# Side-chain recognition between a minibinder and prophage pi2 protein 02

The target is prophage pi2 protein 02.

Target sequence: MDKFDKMSQKNPDLAPYIEQLKKAGVSDTFGTKKEVKQLPQVMRENEIISFATSGFVDGDTVLIVITNFRLFFLNNGMIFGKKFTEFPLDKITDLTYSQKLLLANVSFSSGFSRVEVKNINKKDVPILVDKIKLSILKNKSVTADINDTSIADELKKFKELLDLGAITQEEFEIQKSKLLK

Starting binder sequence: QTYNIAELYREYLEDWEENSTMSLSEFRDELAKEFAILFQFEKDGYAEFFEENGTLYFRIGDFDEDDEDDDDQ

Modelled complex:
């Protein structure tokens, strides 16, 4: 019986999230078993895990989770309580990674800060980065359904997709032309 | 996740030879730093080195005890 199956049997509230982790192809969450158990307490209604893996932020192990709503880090290693840091999808820019022998680092900008996560399993990093980009793209599509959406709001959404590399400049210009008619 | 150490080193060496401007001395120093991290992972229980049929392997995971009754204390 694998580790996820054991956790699901012991913790029925965790079972739906274990299923999501397995469906996403998550195979290893080294050093963050306790953080995985905290998922029922931090996940929102209608929030779906797209991928998760382990890494280090400022020397502490963290569980890194990308969902349809956000990217967040969960750490349960401090004597004074768990740490929780989240990044709304619209605040993540300049996402890059570098790979080394067995491990890799990911970085991105959030507001005025540069965020770096170190020592992620090298095989997980391309998957994590792709899922972050996909979640950003899907989030922008969902928010476009507001009845009172102005032309300016729609152009902003397409500009953000262009900046993330989700659409090309040509695609952006086509949509811009349609909106400004 | 299990890695054959000799294969891992070969891939890393090939990448250095093809894509890097590091000197051999710089490459050796970086390799030593990378293995120091892996040894720390093993010390912390996040990984282990093991030998099977004369081949050295490394695997990442939690190697804390699976004893269900003691883990919650």
């Amino acid at each position: 019986m694998d580790k996820f199956d054991k956790m699901s049997q012991k913790n029925p509230d965790l079972a739906p999230y274990i299923e999501q982790l397995k469906k996403a192809g998550v195979s290893d969450t080294f050093g963050t078993k306790k953080e995985v158990k905290q998922l029922p307490q931090v996940m929102r209604e209608n929030e779906i895990i797209s991928f998760a893996t382990s890494g280090f932020v400022d020397g502490d192990t963290v569980l890194i989770v990308i969902t349809n709503f956000r990217l967040f880090f969960l750490n349960n290693g401090m004597i004074f309580g768990k740490k929780f840091t989240e990044f709304p999808l619209d605040k993540i820019t300049d996402l890059t990674y570098s790979q080394k022998l067995l491990l890799a680092n990911v970085s991105f900008s959030s507001g005025f800060s540069r965020v770096e996560v170190k020592n992620i399993n090298k095989k997980d990093v391309p998957i994590l980065v792709d899922k972050i980009k996909l979640s950003i793209l899907k989030n922008k599509s969902v928010t476009a359904d507001i009845n009172d959406t102005s032309i300016a709001d729609e152009l902003k959404k397409f500009k953000e997709l262009l900046d993330l590399g989700a659409i090309t400049q040509e695609e952006f210009e086509i949509q811009k032309s349609k909106l400004l008619k | 996740q299990t890695y054959n150490i000799a294969e891992l080193y070969r891939e890393y060496l090939e990448d250095w030879e093809e894509n890097s401007t590091m000197s051999l001395s710089e490459f050796r120093d970086e390799l030593a730093k990378e293995f120091a991290i892996l040894f720390q992972f093993e010390k912390d229980g996040y990984a282990e080195f093991f030998e099977e049929n004369g081949t050295l392997y490394f695997r990442i995971g939690d190697f804390d005890e699976d004893d269900e009754d003691d883990d919650d204390q």

All structures and outcomes described here are computed predictions, and none has been measured.

## Round 1: Gln1Tyr

With the binder mutation Gln1Tyr, the modelled interface is essentially unchanged in quality. The N-terminal glutamine rests against target Lys123. Tyrosine keeps that contact, reaches target Asn121 and hydrogen-bonds to target Asp124. Meanwhile, binder Phe41 loses target Asn119 and binder Tyr46 loses target Phe56, so gains and losses may cancel. The starting design remains the parent, the design on which further mutations are made.

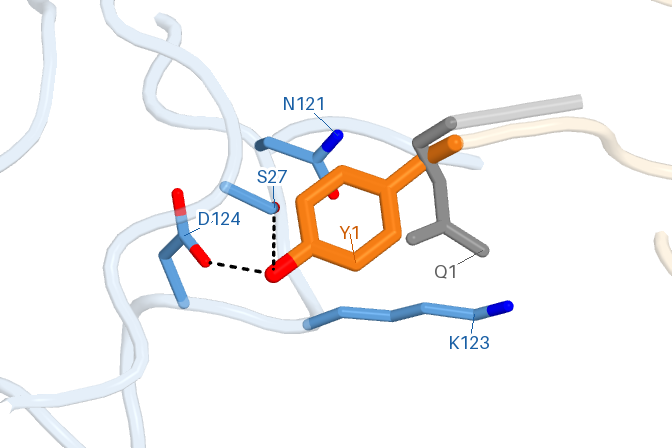
Gln1Tyr, with the old side chain in gray, the new one in orange, and target Ser27, Asn121, Lys123 and Asp124 in blue. Each close-up shows one of several predicted models, with close polar atoms joined by dashes; a bond that most other predictions lack is treated as absent in the text.

## Round 2: Ile60Phe

Ile60Phe, in the binder's third strand, improves the modelled interface greatly. Isoleucine meets only Phe30 on the target, whereas phenylalanine spans Phe30, Leu103 and Asn121. The larger ring probably covers a mostly nonpolar surface that isoleucine leaves partly bare.

Other binder residues adjust. Gln1 gains a hydrogen bond to target Ser27, Tyr3 bonds to the backbone of target Lys123, and Glu34 reaches target Leu103, while Phe41 lets go of target Leu103 and Asn119. This variant becomes the parent.

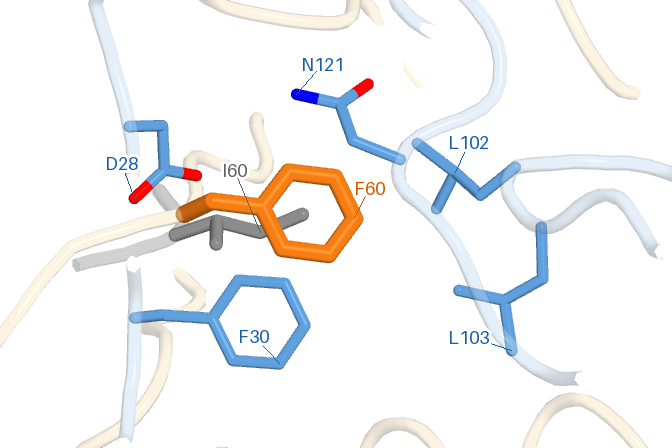
Ile60Phe among target Asp28, Phe30, Leu102, Leu103 and Asn121.

## Round 3: Glu34Tyr

When Glu34Tyr is made in the second helix, the modelled interface deteriorates sharply. The parent's glutamate lies against target Lys100, Leu101 and Leu103 and hydrogen-bonds to the backbone from Leu101 through Leu103. The tyrosine variant cannot be placed reliably on the target. A carboxylate can accept hydrogen bonds from neighbouring backbone amides simultaneously, an arrangement that a bulky phenol presumably cannot reproduce. Glutamate stays.

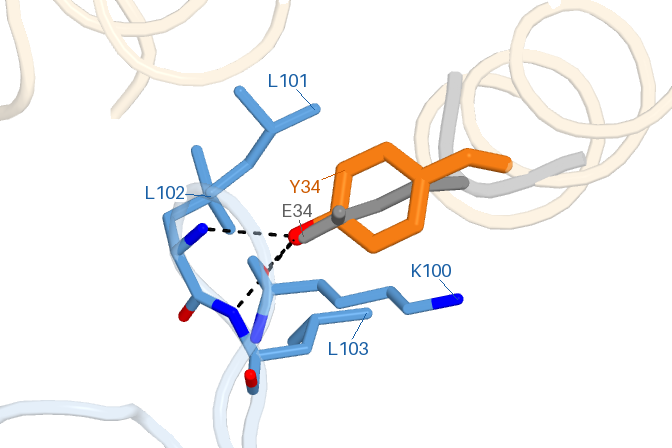
Glu34Tyr beside target Lys100, Leu101, Leu102 and Leu103.

## Round 4: Asp69Glu

Asp69Glu leaves the modelled interface about as good as before. In the binder's acidic tail, aspartate has no lasting partner, while the longer glutamate forms a salt bridge with target Lys6. An ion pair on a flexible, water-exposed segment often contributes little, which may be the case here. The mutation is not kept.

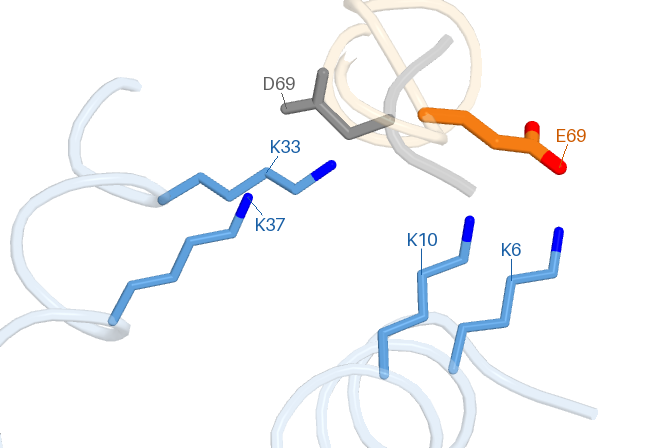
Asp69Glu with target Lys6, Lys10, Lys33 and Lys37.

## Round 5: Leu8Val

The first helix receives Leu8Val, and the modelled interface improves. Both side chains touch target Leu101 and Leu102, so the contacts alone do not explain the gain. Possibly the shorter one gives this target loop more room to settle. The new parent carries Val8 and Phe60.

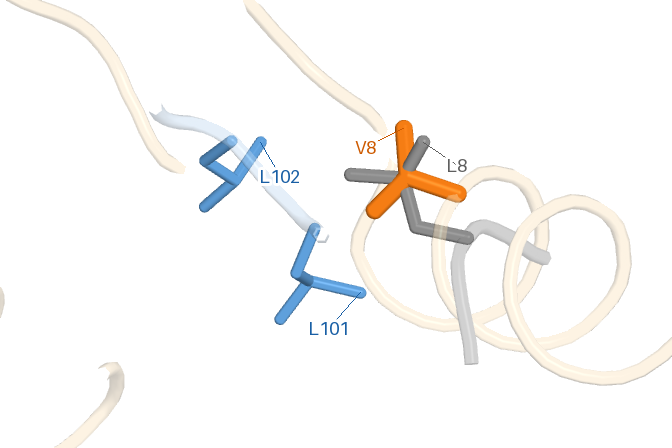
Leu8Val next to target Leu101 and Leu102.

## Round 6: Phe60Ser

Phe60Ser causes a severe deterioration of the modelled interface. Without the ring that bridges target Phe30, Leu103 and Asn121, the prediction finds no dependable binding arrangement. Phenylalanine outperforms both isoleucine and small, polar serine, suggesting that this position needs a broad hydrophobic face. The parent keeps Phe60.

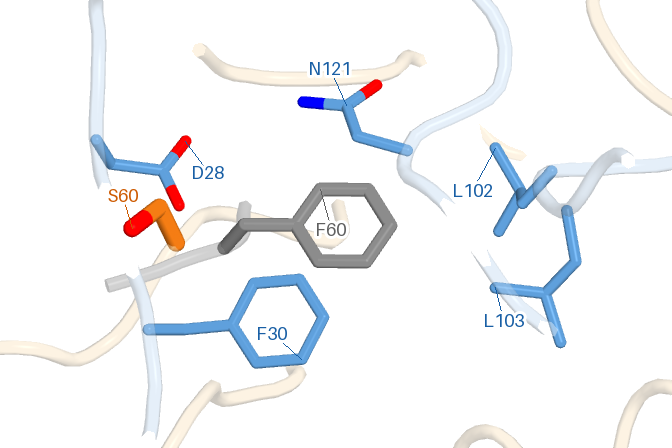
Phe60Ser, superimposed on the parent's pose, with target Asp28, Phe30, Leu102, Leu103 and Asn121.

## Round 7: Leu31Phe

After Leu31Phe in the second helix, the modelled interface deteriorates greatly. Either residue contacts target Leu101, but further along the helix binder Ile37 parts from target Asn119. This modest difference hardly accounts for so large an effect, although the rigid ring may fit poorly in a space suited to leucine. The mutation is dropped.

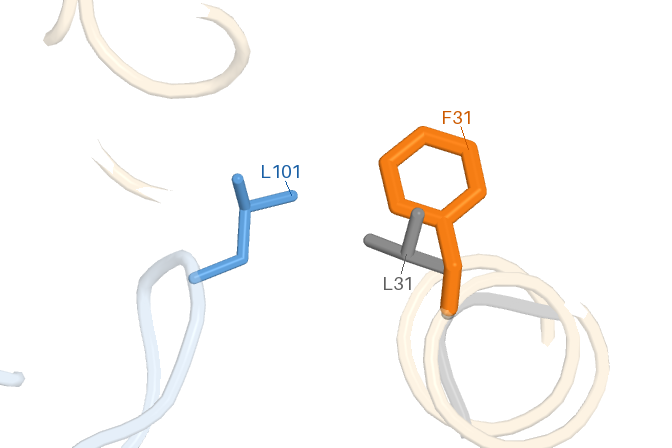
Leu31Phe beside target Leu101.

## Round 8: Tyr12Gln

Tyr12Gln, in the first helix, makes the modelled interface deteriorate steeply. Tyrosine lies against target Lys100 and Leu101. Glutamine retains the leucine contact but trades packing against the lysine for a hydrogen bond to its backbone, and binder Ile37 again loses target Asn119. The new bond appears to be poor compensation for the aromatic surface, and the parent stands.

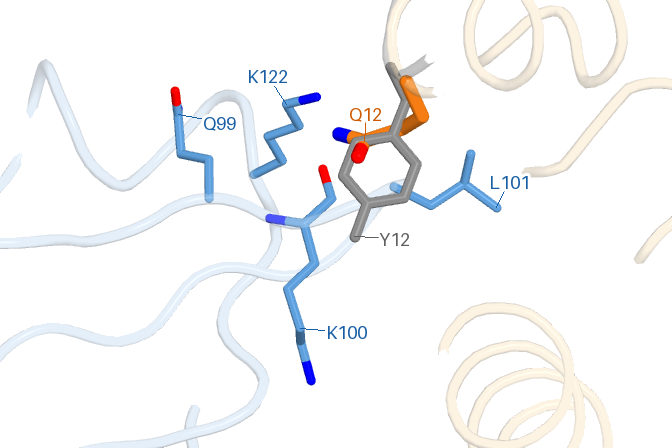
Tyr12Gln with target Gln99, Lys100, Leu101 and Lys122.

## Round 9: Tyr12Ala

With Tyr12Ala the modelled interface deteriorates, though less than with glutamine. Alanine misses target Lys100 and only grazes Leu101. Binder Gln1 and Ile37 lose their packing against target Lys123 and Asn119, respectively, while binder Asp69 gains a salt bridge to target Lys10. Loss of the ring is the likely cost, and tyrosine is retained.

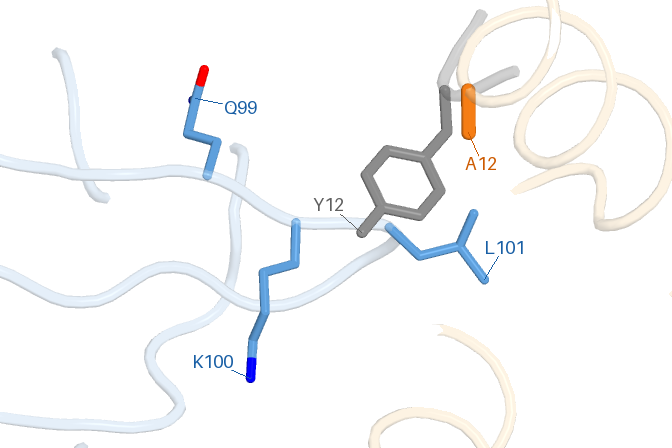
Tyr12Ala near target Gln99, Lys100 and Leu101.

## Round 10: Ile5Gly and Phe41Trp

Ile5Gly and Phe41Trp enter together, and the modelled interface deteriorates severely. In the parent, Ile5 of the first helix brushes target Leu102, and Phe41 of the second contacts target Phe30, Phe56 and Leu103. The variant's position on the target is uncertain. Glycine could loosen the helix, or tryptophan could crowd the site, but their effects cannot be separated. Neither is carried forward.

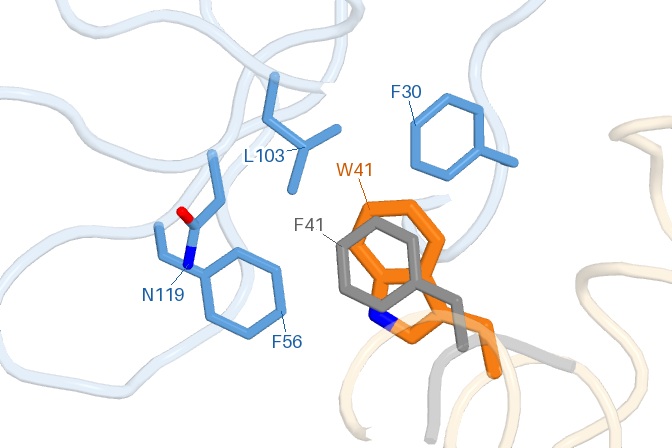
Phe41Trp with target Phe30, Phe56, Leu103 and Asn119.

## Round 11: Tyr12Ala and Phe41Asn

Pairing Tyr12Ala with Phe41Asn brings a large deterioration of the modelled interface. The binder gives up the ring facing target Lys100 and Leu101 and the ring facing target Phe30, Phe56 and Leu103, and no well-defined complex emerges. Since Tyr12Ala alone is less damaging, asparagine seems to add to the harm, plausibly by presenting a polar amide to a hydrophobic patch. The pair is discarded.

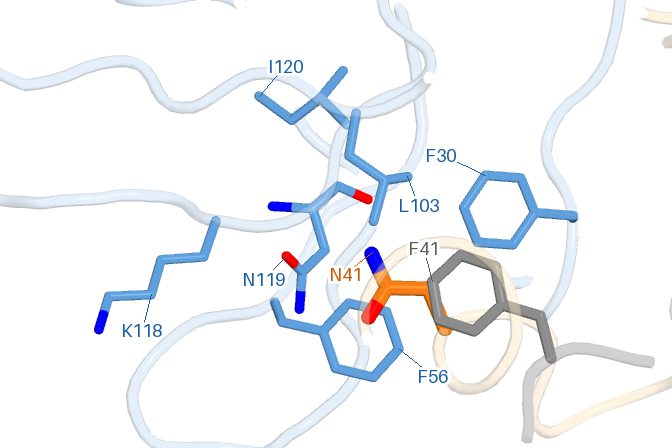
Phe41Asn, overlaid on the parent's pose, with target Phe30, Phe56, Leu103, Lys118, Asn119 and Ile120.

## Round 12: Tyr12Ser

Under Tyr12Ser, the modelled interface deteriorates. Like alanine, serine loses target Lys100 and scarcely reaches Leu101. All the replacements tried here point to the value of tyrosine's packing, although the contacts leave unclear why glutamine fares worst. The parent is retained.

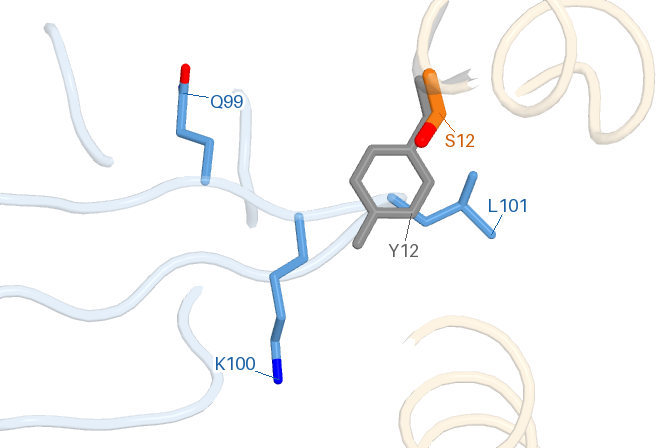
Tyr12Ser beside target Gln99, Lys100 and Leu101.

## Round 13: Leu38Tyr

Leu38Tyr is introduced in the second helix, and the modelled interface deteriorates drastically. Leucine nestles against target Leu102 and Leu103, whereas the tyrosine variant has no trustworthy docking position. Its longer, hydroxyl-tipped side chain is probably too bulky or polar for this site. Leucine remains.

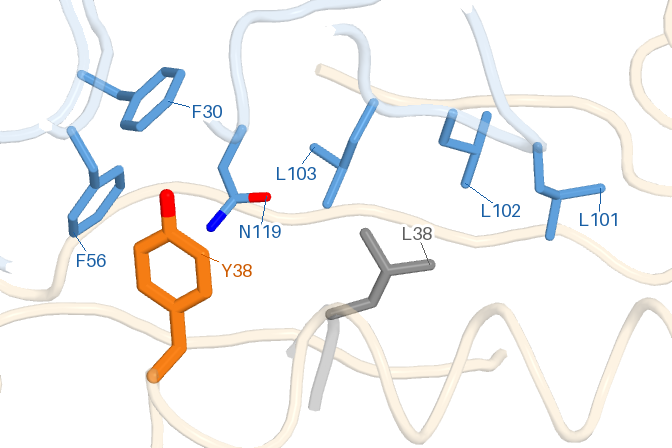
Leu38Tyr, placed on the parent's pose, among target Phe30, Phe56, Leu101, Leu102, Leu103 and Asn119.

## Round 14: Asp67Arg and Asp71Asn

With the tail mutations Asp67Arg and Asp71Asn, the modelled interface holds roughly level. The aspartates lightly touch target Lys33 and Lys10, respectively, and their replacements find no stable partner. Binder Asp62 approaches the similarly charged target Asp28. Binder Ile37 also loses target Asn119, which suggests that this loss alone does not explain the earlier deteriorations. Neither mutation is adopted.

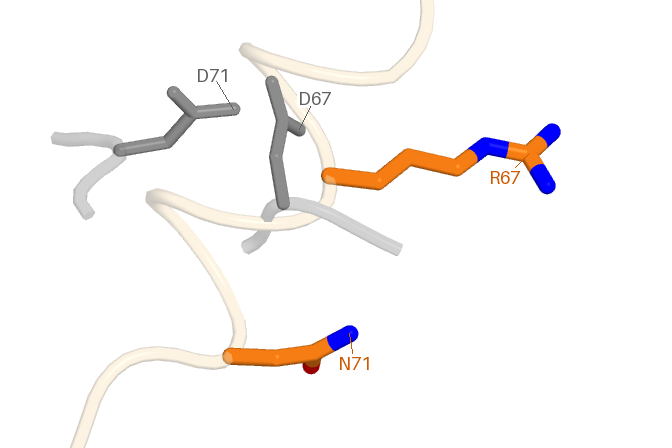
Asp67Arg and Asp71Asn, with the parent laid onto the new pose and no target residue near enough to draw.

## Round 15: Val8Ser and Phe41Met

Combining Val8Ser with Phe41Met improves the modelled interface. Serine only skims target Leu101 and Leu102, where valine sits closely. Methionine keeps target Phe30 but gives up Phe56 and Leu103. These thinner contacts do not explain the gain. Less bulk at binder position 8 and a flexible hydrophobic chain at 41 might ease the fit, but neither mutation can be credited alone. Both are kept.

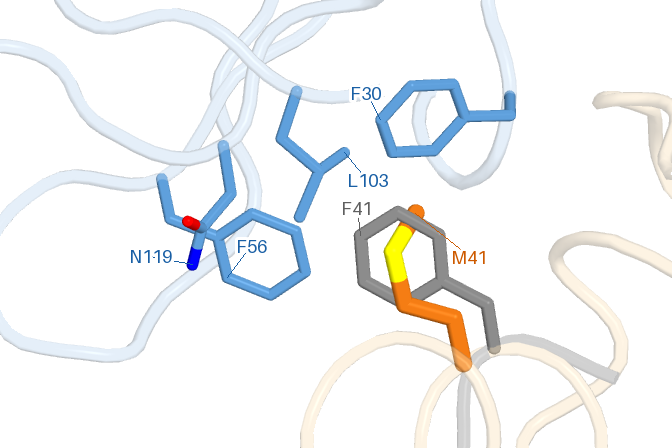
Phe41Met with target Phe30, Phe56, Leu103 and Asn119.

## What the target asks of a binder

The best design is that of round 15. It differs from the start by Leu8Ser, Phe41Met and Ile60Phe, and its modelled interface is greatly improved and confidently predicted.

Final binder sequence: QTYNIAESYREYLEDWEENSTMSLSEFRDELAKEFAILFQMEKDGYAEFFEENGTLYFRFGDFDEDDEDDDDQ

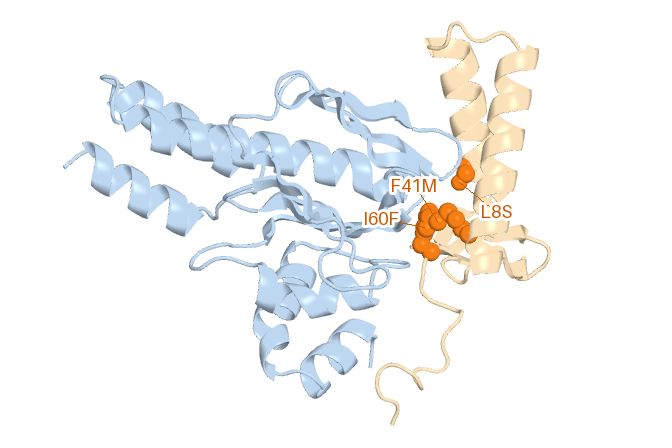
The final complex, with the target in pale blue, the binder in pale orange and side chains that differ from the start as orange spheres.

The predictions favor a close hydrophobic fit around the target's Lys100–Leu103 segment and Phe30. On the binder, Tyr12, Leu31 and Phe35 cover target Leu101, while Tyr3, Leu38 and Phe58 meet target Leu102. Binder Met41, Tyr46 and Phe60 gather at target Phe30. Of these binder positions, 3, 35, 46 and 58 are untested by mutation.

The preferred binder has aromatic rings at 12 and 60, leucines at 31 and 38, and a glutamate at 34 to hydrogen-bond to the target backbone. A small residue appears to suit position 8, and a moderately sized hydrophobic one position 41.

The predictions argue against larger aromatic residues at 31, 34 or 38, removal of the rings at 12 or 60, and probably a short polar residue at 41. Extra contacts at the N-terminus and adjustments to the acidic tail offer little predicted benefit.